A tryptophan, borne on a short helix near two phenylalanines, marks the site on the bacterial signal transduction protein TRAP that was addressed here with a helical minibinder of 94 residues. Every structure and binding outcome below was computed, and none came from experiment.

Target sequence: MYIVTNRIKMKKGFAEKFAPMFTKGGALQEMKGFIKVETWNIQDIEDNDELHVNMWWETLEDFEVWKNSDAFKQAHNRGDSSKDQGESPMLGSEIVVAKVETTTE

Starting binder: SMSLKEKIDYLRRLVEGFEEKANKDYLYFMGYFSQIMEAMQEIDKSIEAIERRGGLSEEERREFERLKRRFRRAMYRFSKAMMKAVEEYERENQ

Structure prediction before any mutation:
Amino acid sequence: MYIVTNRIKMKKGFAEKFAPMFTKGGALQEMKGFIKVETWNIQDIEDNDELHVNMWWETLEDFEVWKNSDAFKQAHNRGDSSKDQGESPMLGSEIVVAKVETTTE
Amino acid sequence: SMSLKEKIDYLRRLVEGFEEKANKDYLYFMGYFSQIMEAMQEIDKSIEAIERRGGLSEEERREFERLKRRFRRAMYRFSKAMMKAVEEYERENQ
């Protein structure tokens, strides 16, 4: 069993606002080997928020199938618009993969 | 190993995927965002290595800067849509 964590850095105040969007359900939660998703609002950070989106997968291969299923979809050349200018509260993102070695239950 | 041009082409495909799919499922957003950040870091490293050898093409630097701006605009559009979705979620769960 594997935990794939996305560590999302955000402007202060946004982790709590956005957390429900990652757990409200969708197509991913029906994928083979998907177990659950849980969000962690990281505490005691001074200058920003950090939300950890933790996915449990039965195997790393099942996660890799999901990760790659849309990476090779043919590019649709969508028009880009300079009218869409402004700041986003999303500051950065990093994936960490861990194998669950032991658990109490 | 991927050339700088190949890395930029890969980043372009990721940004296009983000533009198409980030709003359909927020777990797709998560996957595209992290891969884009990683791809940008890899391009930064490649540029740094080439510059140490004194041989950077301005064309590739300009394309990379263009893709970074394109991604910034896509993230702004996504963030507006996500804020609207949060407001709708809050009304439905009161």

The tryptophan is target Trp66, and its neighbors are Phe63 and Phe72. The site also includes a hydrophobic surface around Phe18, Met21, Phe22 and Met90, and a long, mostly polar loop containing Asp80 and Asp84. Throughout, mutated residues belong to the binder and the partners they touched belong to the target. Each variant was built on the best design so far and compared with it.

The first variant combined Met30Thr, Phe33Gln and Ser79Val. Met30 had rested on target Asn6, Val53 and Met55, Phe33 on Ile8 and Met90, and Ser79 had hydrogen-bonded to Ser88. The changes seemed to hurt predicted binding badly. No reliable pose emerged, plausibly because two large hydrophobic side chains and a hydroxyl were lost together.

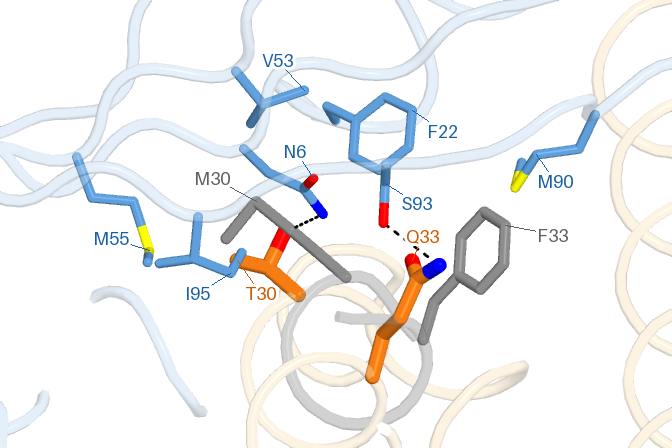
Met30Thr and Phe33Gln near target Asn6, Met55 and Met90, with old side chains in gray, new ones in orange and target residues in blue. Here and below, any dashes link polar atoms that lie close in one sampled model; the description keeps to bonds found in a majority of the models.

Arg73Val and Arg77Tyr replaced two arginines on helix 3. Both had formed salt bridges with target Asp80, and Arg77 also with Asp84. If these mutations were made, binding would probably be compromised. Val73 lay against Gln85 and Tyr77 only grazed it, so the likely cost was leaving the acidic loop without its positive partners.

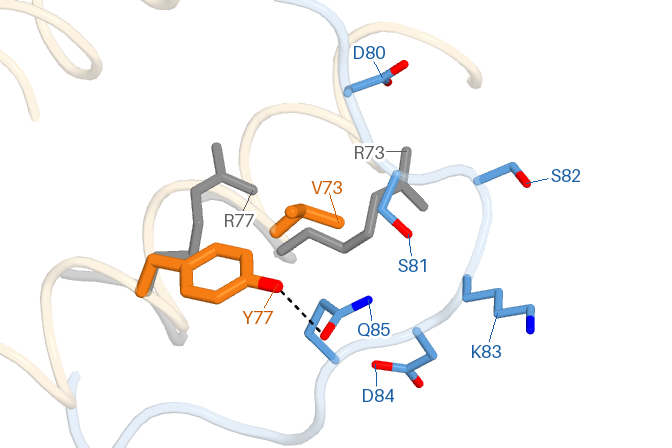
Arg73Val and Arg77Tyr beside target Asp80, Asp84 and Gln85.

Glu19Gln, Phe29Leu and Met75Phe came next. Glu19 had sat near the like charge of target Asp80, Phe29 against Phe22 and Met90, and Met75 against Ser88 and Met90. With these in place, predicted binding fell sharply. Gln19 hydrogen-bonded to Asp80 and Phe75 kept the old contacts, but Leu29 lost hold of the target. That gap, and a broken salt bridge from binder Arg77, may have outweighed the relief of repulsion.

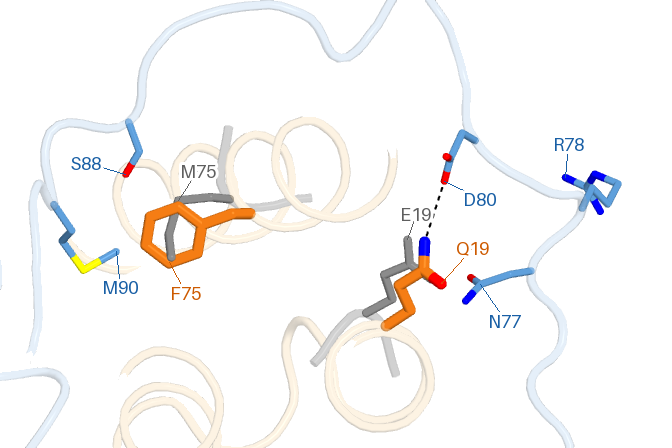
Met75Phe and Glu19Gln with target Asp80, Ser88 and Met90.

Another variant carried Lys21His, Gln35Leu and Met82Phe. Lys21 and Gln35 had hardly reached the target, whereas Met82 lay among Phe18, Met21, Phe22 and Met90. Swapping them in gave a stronger predicted binder, which became the best design so far. Phe82 kept all four partners, Leu35 met Phe72, and binder Tyr28 gained a hydrogen bond to Trp66, while His21 remained peripheral. Fuller hydrophobic packing probably helped, although no mutation was tested alone.

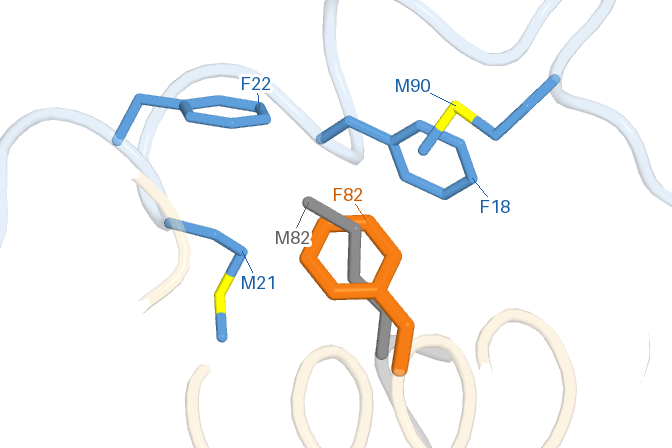
Met82Phe among target Phe18, Met21, Phe22 and Met90.

Glu20Ala, Tyr26Phe and Leu27Ile followed. Glu20 had hydrogen-bonded to the backbone of target His76, Tyr26 had touched Met21, Phe22 and Lys24, and Leu27 had touched Phe22 and Leu28. Introducing them decreased the predicted affinity. Ala20 could not supply the hydrogen bond, Phe26 and Ile27 changed partners, and binder Tyr28 left Trp66 and Phe72. Even conservative replacements had apparently disturbed the seating of helix 2.

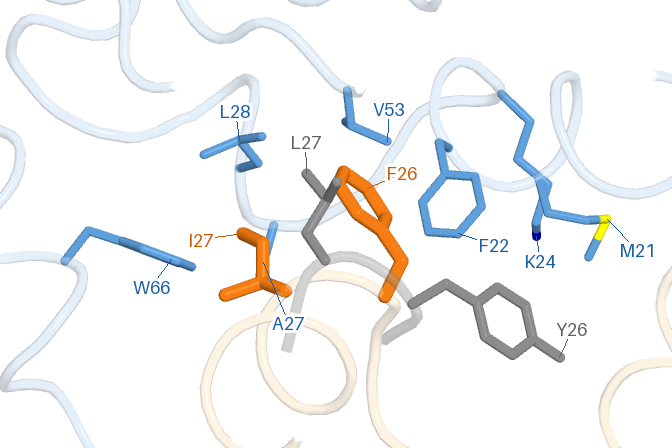
Leu27Ile and Tyr26Phe near target Phe22, Leu28 and Trp66.

Met75Leu, Arg77Glu and Ser79Asp all lay on helix 3, where Met75 had touched target Met90, Arg77 had paired with Asp84, and Ser79 had bonded to Ser88. The set appeared very damaging to modelled binding. Leu75 moved to Ser88 and Asp79 preserved the hydrogen bond, but Glu77 held no lasting contact. Bringing two carboxylates toward an already acidic loop was the likely problem.

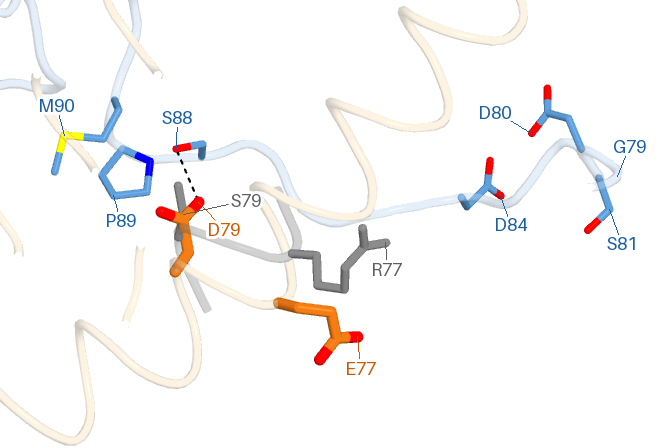
Ser79Asp and Arg77Glu beside target Asp80, Asp84 and Ser88.

Glu16Asp, Phe33Tyr and Phe82Ile altered one residue in each helix. Glu16 had leaned on target Arg78, Phe33 on Met90, Gly92 and Ser93, and Phe82 on its four hydrophobic partners. Were these made, binding would probably be severely compromised. Tyr33 added a hydrogen bond to the Gly92 backbone, but Asp16 lost Arg78, and Ile82 lost Phe22 and Met90. Isoleucine may have been too short to span that surface.

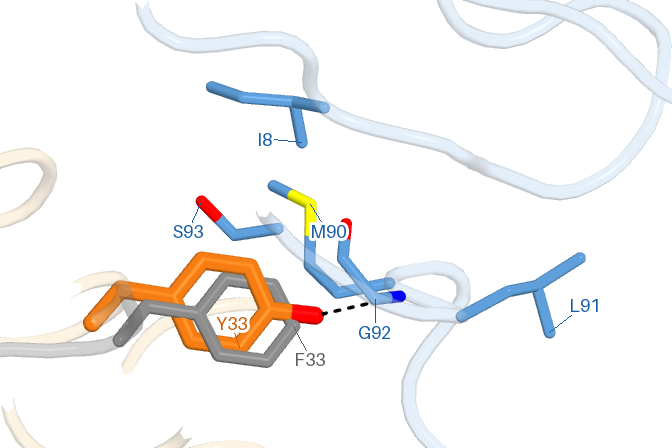
Phe33Tyr against target Met90, Gly92 and Ser93.

In the variant with Ser34Val, Tyr76Gly and Lys80Arg, Ser34 had touched target Glu94, Tyr76 had covered Asp84 through Glu87, and Lys80 had brushed Asp84. With the three in place, predicted binding dropped steeply. The binder shifted, Val34 met Phe63 and Trp66, and neither Gly76 nor Arg80 held the target. Glycine removed a broad contact and probably also weakened its helix.

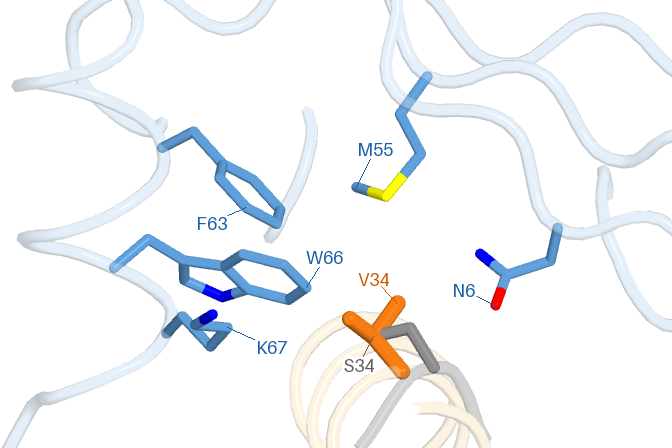
Ser34Val near target Phe63 and Trp66, with the old binder superposed on the new pose.

Gly17Val was paired with Arg73His. Gly17 had only skimmed target Ala75, while Arg73 had bridged to Asp80. Swapping in the pair left a much weaker binder in the prediction. Val17 reached Phe72 and His73 bonded to the Asp84 backbone, but the salt bridge vanished. Histidine, shorter and mostly uncharged, was presumably a poor substitute for arginine.

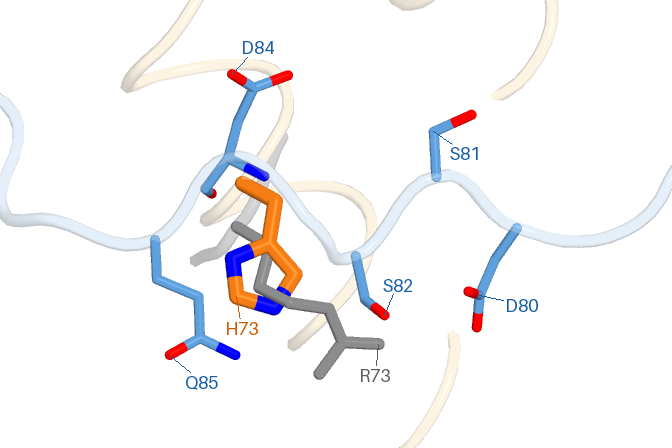
Arg73His beside target Asp80 and Asp84.

Glu20Gln, Arg73Tyr and Met83Tyr changed residues that had engaged, respectively, the target's His76 backbone, Asp80, and both Phe14 and Phe18. Introducing them greatly decreased the computed affinity. Gln20 touched His76 without the hydrogen bond, Tyr73 lay on Lys83, and Tyr83 retained only Phe14. Each gave up an interaction, so the cost may have been shared.

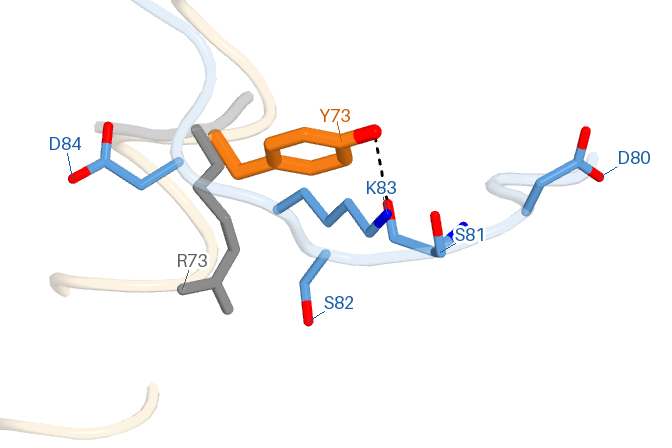
Arg73Tyr with target Asp80, Lys83 and Asp84.

Phe33Ser and Arg73Lys replaced the ring lying on target Met90, Gly92 and Ser93 and the arginine paired with Asp80. These changes seemed to hurt predicted binding greatly, and the complex could not be modelled with confidence. Because lysine kept the positive charge, loss of the ring was the more obvious suspect, although lysine's different geometry may also have mattered.

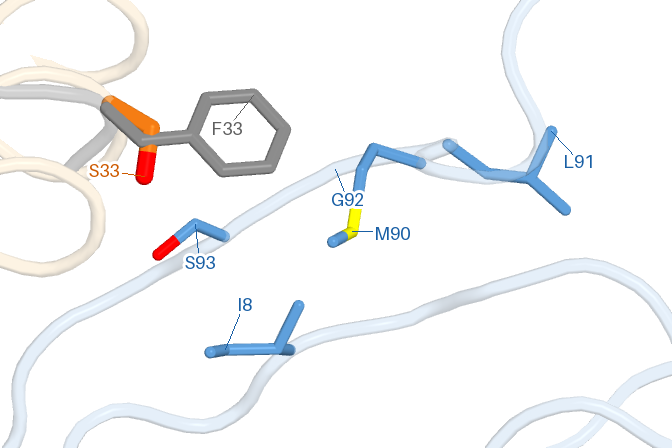
Phe33Ser near target Ile8, Met90 and Ser93, with the variant superposed on the earlier design's pose.

Leu27Val, Met30Ile and Arg77Leu were tried together. Leu27 had touched target Phe22 and Leu28, Met30 had reached Asn6, Phe22, Val53 and Met55, and Arg77 had paired with Asp84. If these were made, binding would probably suffer heavily. Val27 traded Phe22 for Trp66, Ile30 traded Met55 for Ile8, and Leu77 disengaged. Besides the lost salt bridge, the β-branched residues may have fitted helix 2 poorly.

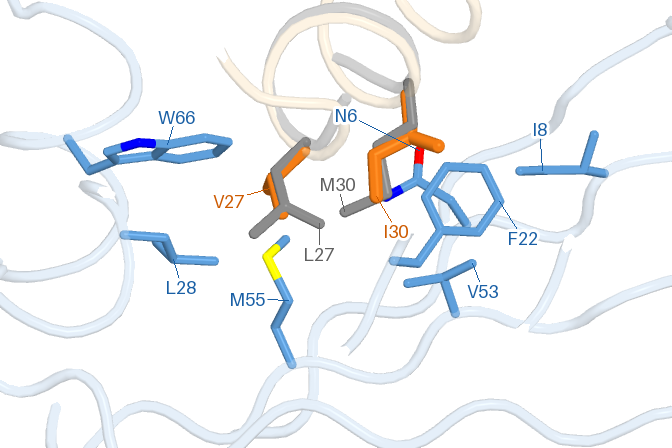
Met30Ile and Leu27Val near target Phe22, Leu28, Met55 and Trp66.

Tyr28Val and Val86Gly shortened two side chains. Tyr28 had bonded to target Trp66 and lain against Ala71 and Phe72, while Val86 had touched Lys17, Phe18 and Met21. With both in place, predicted binding fell a long way. No dependable pose remained, perhaps because packing was removed on two sides of the site at once.

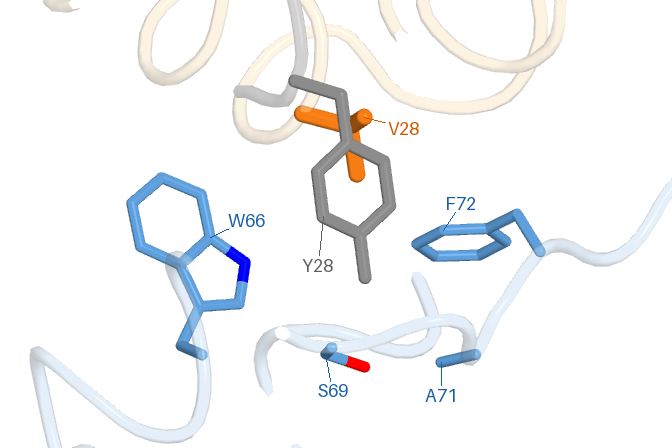
Tyr28Val beside target Trp66, Ala71 and Phe72.

Glu19Asp, Glu20Lys and Phe33Leu acted on residues that had been near target Asp80, bonded to His76, and resting on Met90, respectively. The swap produced a far weaker predicted binder. Asp19 found Arg78, but Lys20 lost the hydrogen bond and Leu33 scarcely reached Asn6 and Ser93. Hydrophobicity alone seemed insufficient to replace the ring at position 33.

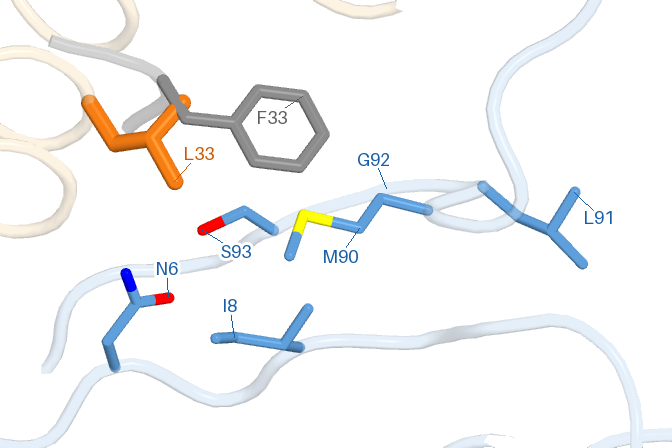
Phe33Leu near target Asn6, Met90 and Ser93.

Ser79Pro and Phe82Trp replaced the hydrogen-bond partner of target Ser88 and the ring set among Phe18, Met21, Phe22 and Met90. Introducing them markedly decreased the predicted affinity and left the binder's placement uncertain. Proline could have distorted helix 3, and tryptophan could have overfilled the space.

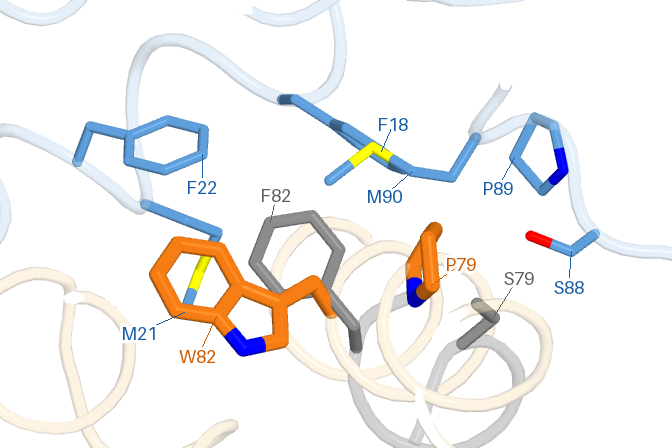
Phe82Trp and Ser79Pro with target Phe18, Phe22, Ser88 and Met90.

Tyr26Asn and Met75Lys exchanged the tyrosine lying on target Met21, Phe22 and Lys24 and the methionine touching Met90. The changes seemed to help predicted binding, and both were carried forward. Asn26 hydrogen-bonded to Gln29 and to the backbone of Lys24, Ala27 and Leu28, whereas Lys75 made no persistent contact. Elsewhere, binder Arg12 paired with Asp80, and Glu19 no longer lay near that like charge. A small amide probably suited the exposed backbone of this turn better than a ring, though its contribution was not isolated.

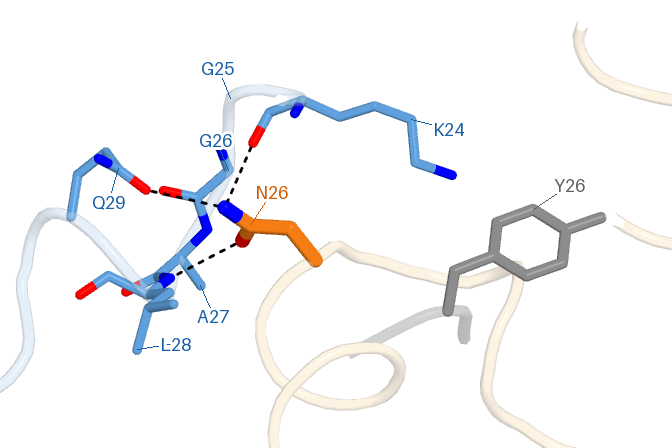
Tyr26Asn beside target Lys24 through Gln29, with the old binder superposed on the new pose.

Met30Leu, Leu35Asp and Ser79Glu were made on that design. Met30 by then touched target Phe22, Leu28, Met55 and Trp66, Leu35 touched Lys67 and Phe72, and Ser79 still bonded to Ser88. With these mutations, binding would probably be badly compromised. No trustworthy pose was found. Placing a charge against Phe72 was one plausible cause, alongside the loss of methionine's reach and serine's compact hydroxyl.

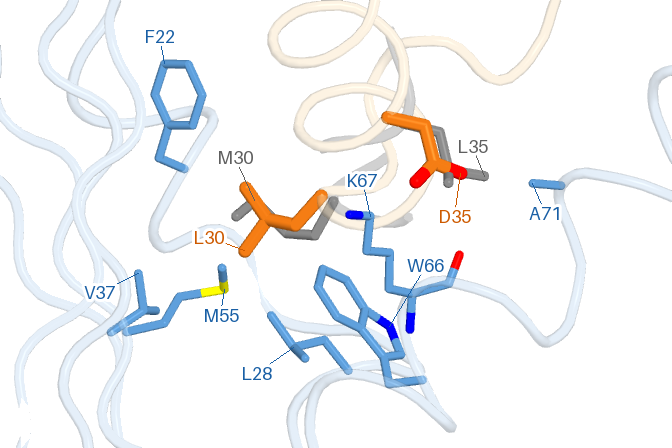
Met30Leu and Leu35Asp near target Met55, Trp66 and Lys67.

Glu16Ser, Lys84Ala and Ala85Leu came next. Glu16 had lain along target Ala75 through Arg78, with backbone hydrogen bonds and a salt bridge to Arg78. Lys84 had no regular partner, and Ala85 only grazed Met21. With these in place, predicted binding rose, and the variant became the best design so far. Ser16 bonded to the His76 backbone and binder Arg12 gained a bond to the Arg78 backbone, while Ala84 and Leu85 added no contacts. These modest differences did not clearly explain the gain.

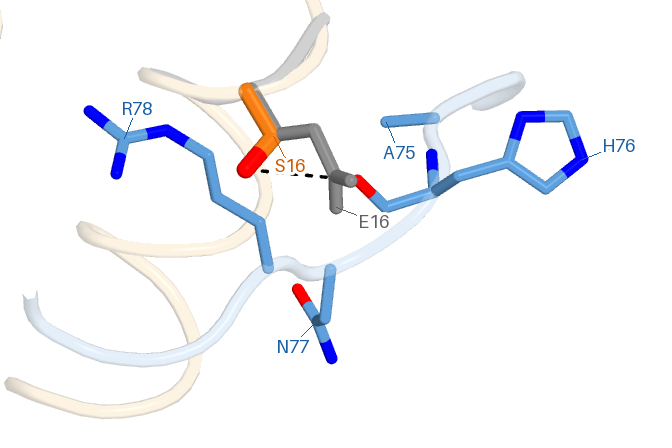
Glu16Ser beside target Ala75, His76, Asn77 and Arg78.

Ser16Arg, Tyr32Ile and Met37Ser were then combined. Ser16 had bonded to the target's His76 backbone, Tyr32 had rested on Phe72 and bonded to the Gln74 backbone, and Met37 had touched Asn6. Swapping them in yielded a much weaker predicted binder. Arg16 bonded to the backbone of Arg78 and Gly79, Ser37 bonded to Asn6, and Ile32 kept only Phe72. The new bonds apparently did not repay the loss of the tyrosine's bond and of the salt bridge from binder Glu19 to target Arg78.

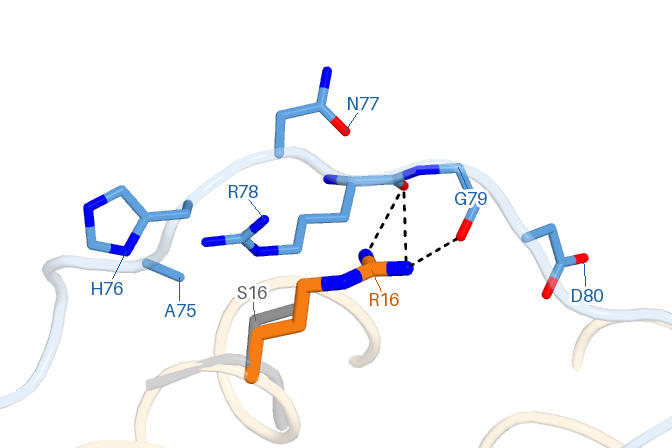
Ser16Arg with target His76, Arg78 and Gly79.

The best design overall therefore carried Glu16Ser, Lys21His, Tyr26Asn, Gln35Leu, Met75Lys, Met82Phe, Lys84Ala and Ala85Leu. It was predicted to bind far better than the starting design, with a confidently modelled interface.

Final binder: SMSLKEKIDYLRRLVSGFEEHANKDNLYFMGYFSLIMEAMQEIDKSIEAIERRGGLSEEERREFERLKRRFRRAKYRFSKAFMALVEEYERENQ

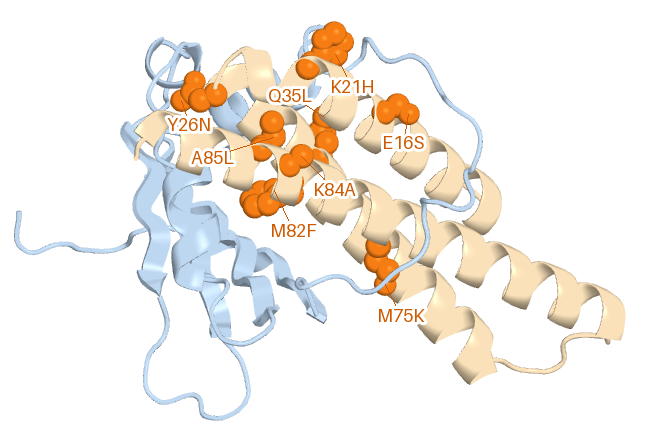
The final complex, with the target in pale blue, the binder in pale orange and side chains that differ from the start as orange spheres.

Because mutations came in groups, the preference at any single position remained an inference. The predictions favored a hydrophobic center, with binder Phe29, Met30, Phe33 and Phe82 around target Phe22, binder Met83 and Val86 on Phe18, and binder Leu27, Tyr28, Tyr32 and Leu35 around Phe72. At the rim they favored a small amide at position 26 for the turn beginning at target Lys24, serines at 16 and 79 for His76 and Ser88, and a broad ring at 76 over the long loop. They also favored arginines at 12, 73 and 77, facing the stretch that holds target Asp80 and Asp84. The changes to avoid, on this computed evidence, were shrinking the central rings, enlarging position 82 to tryptophan, removing positive charge or adding acids along helix 3 near that loop, and placing glycine or proline within that helix.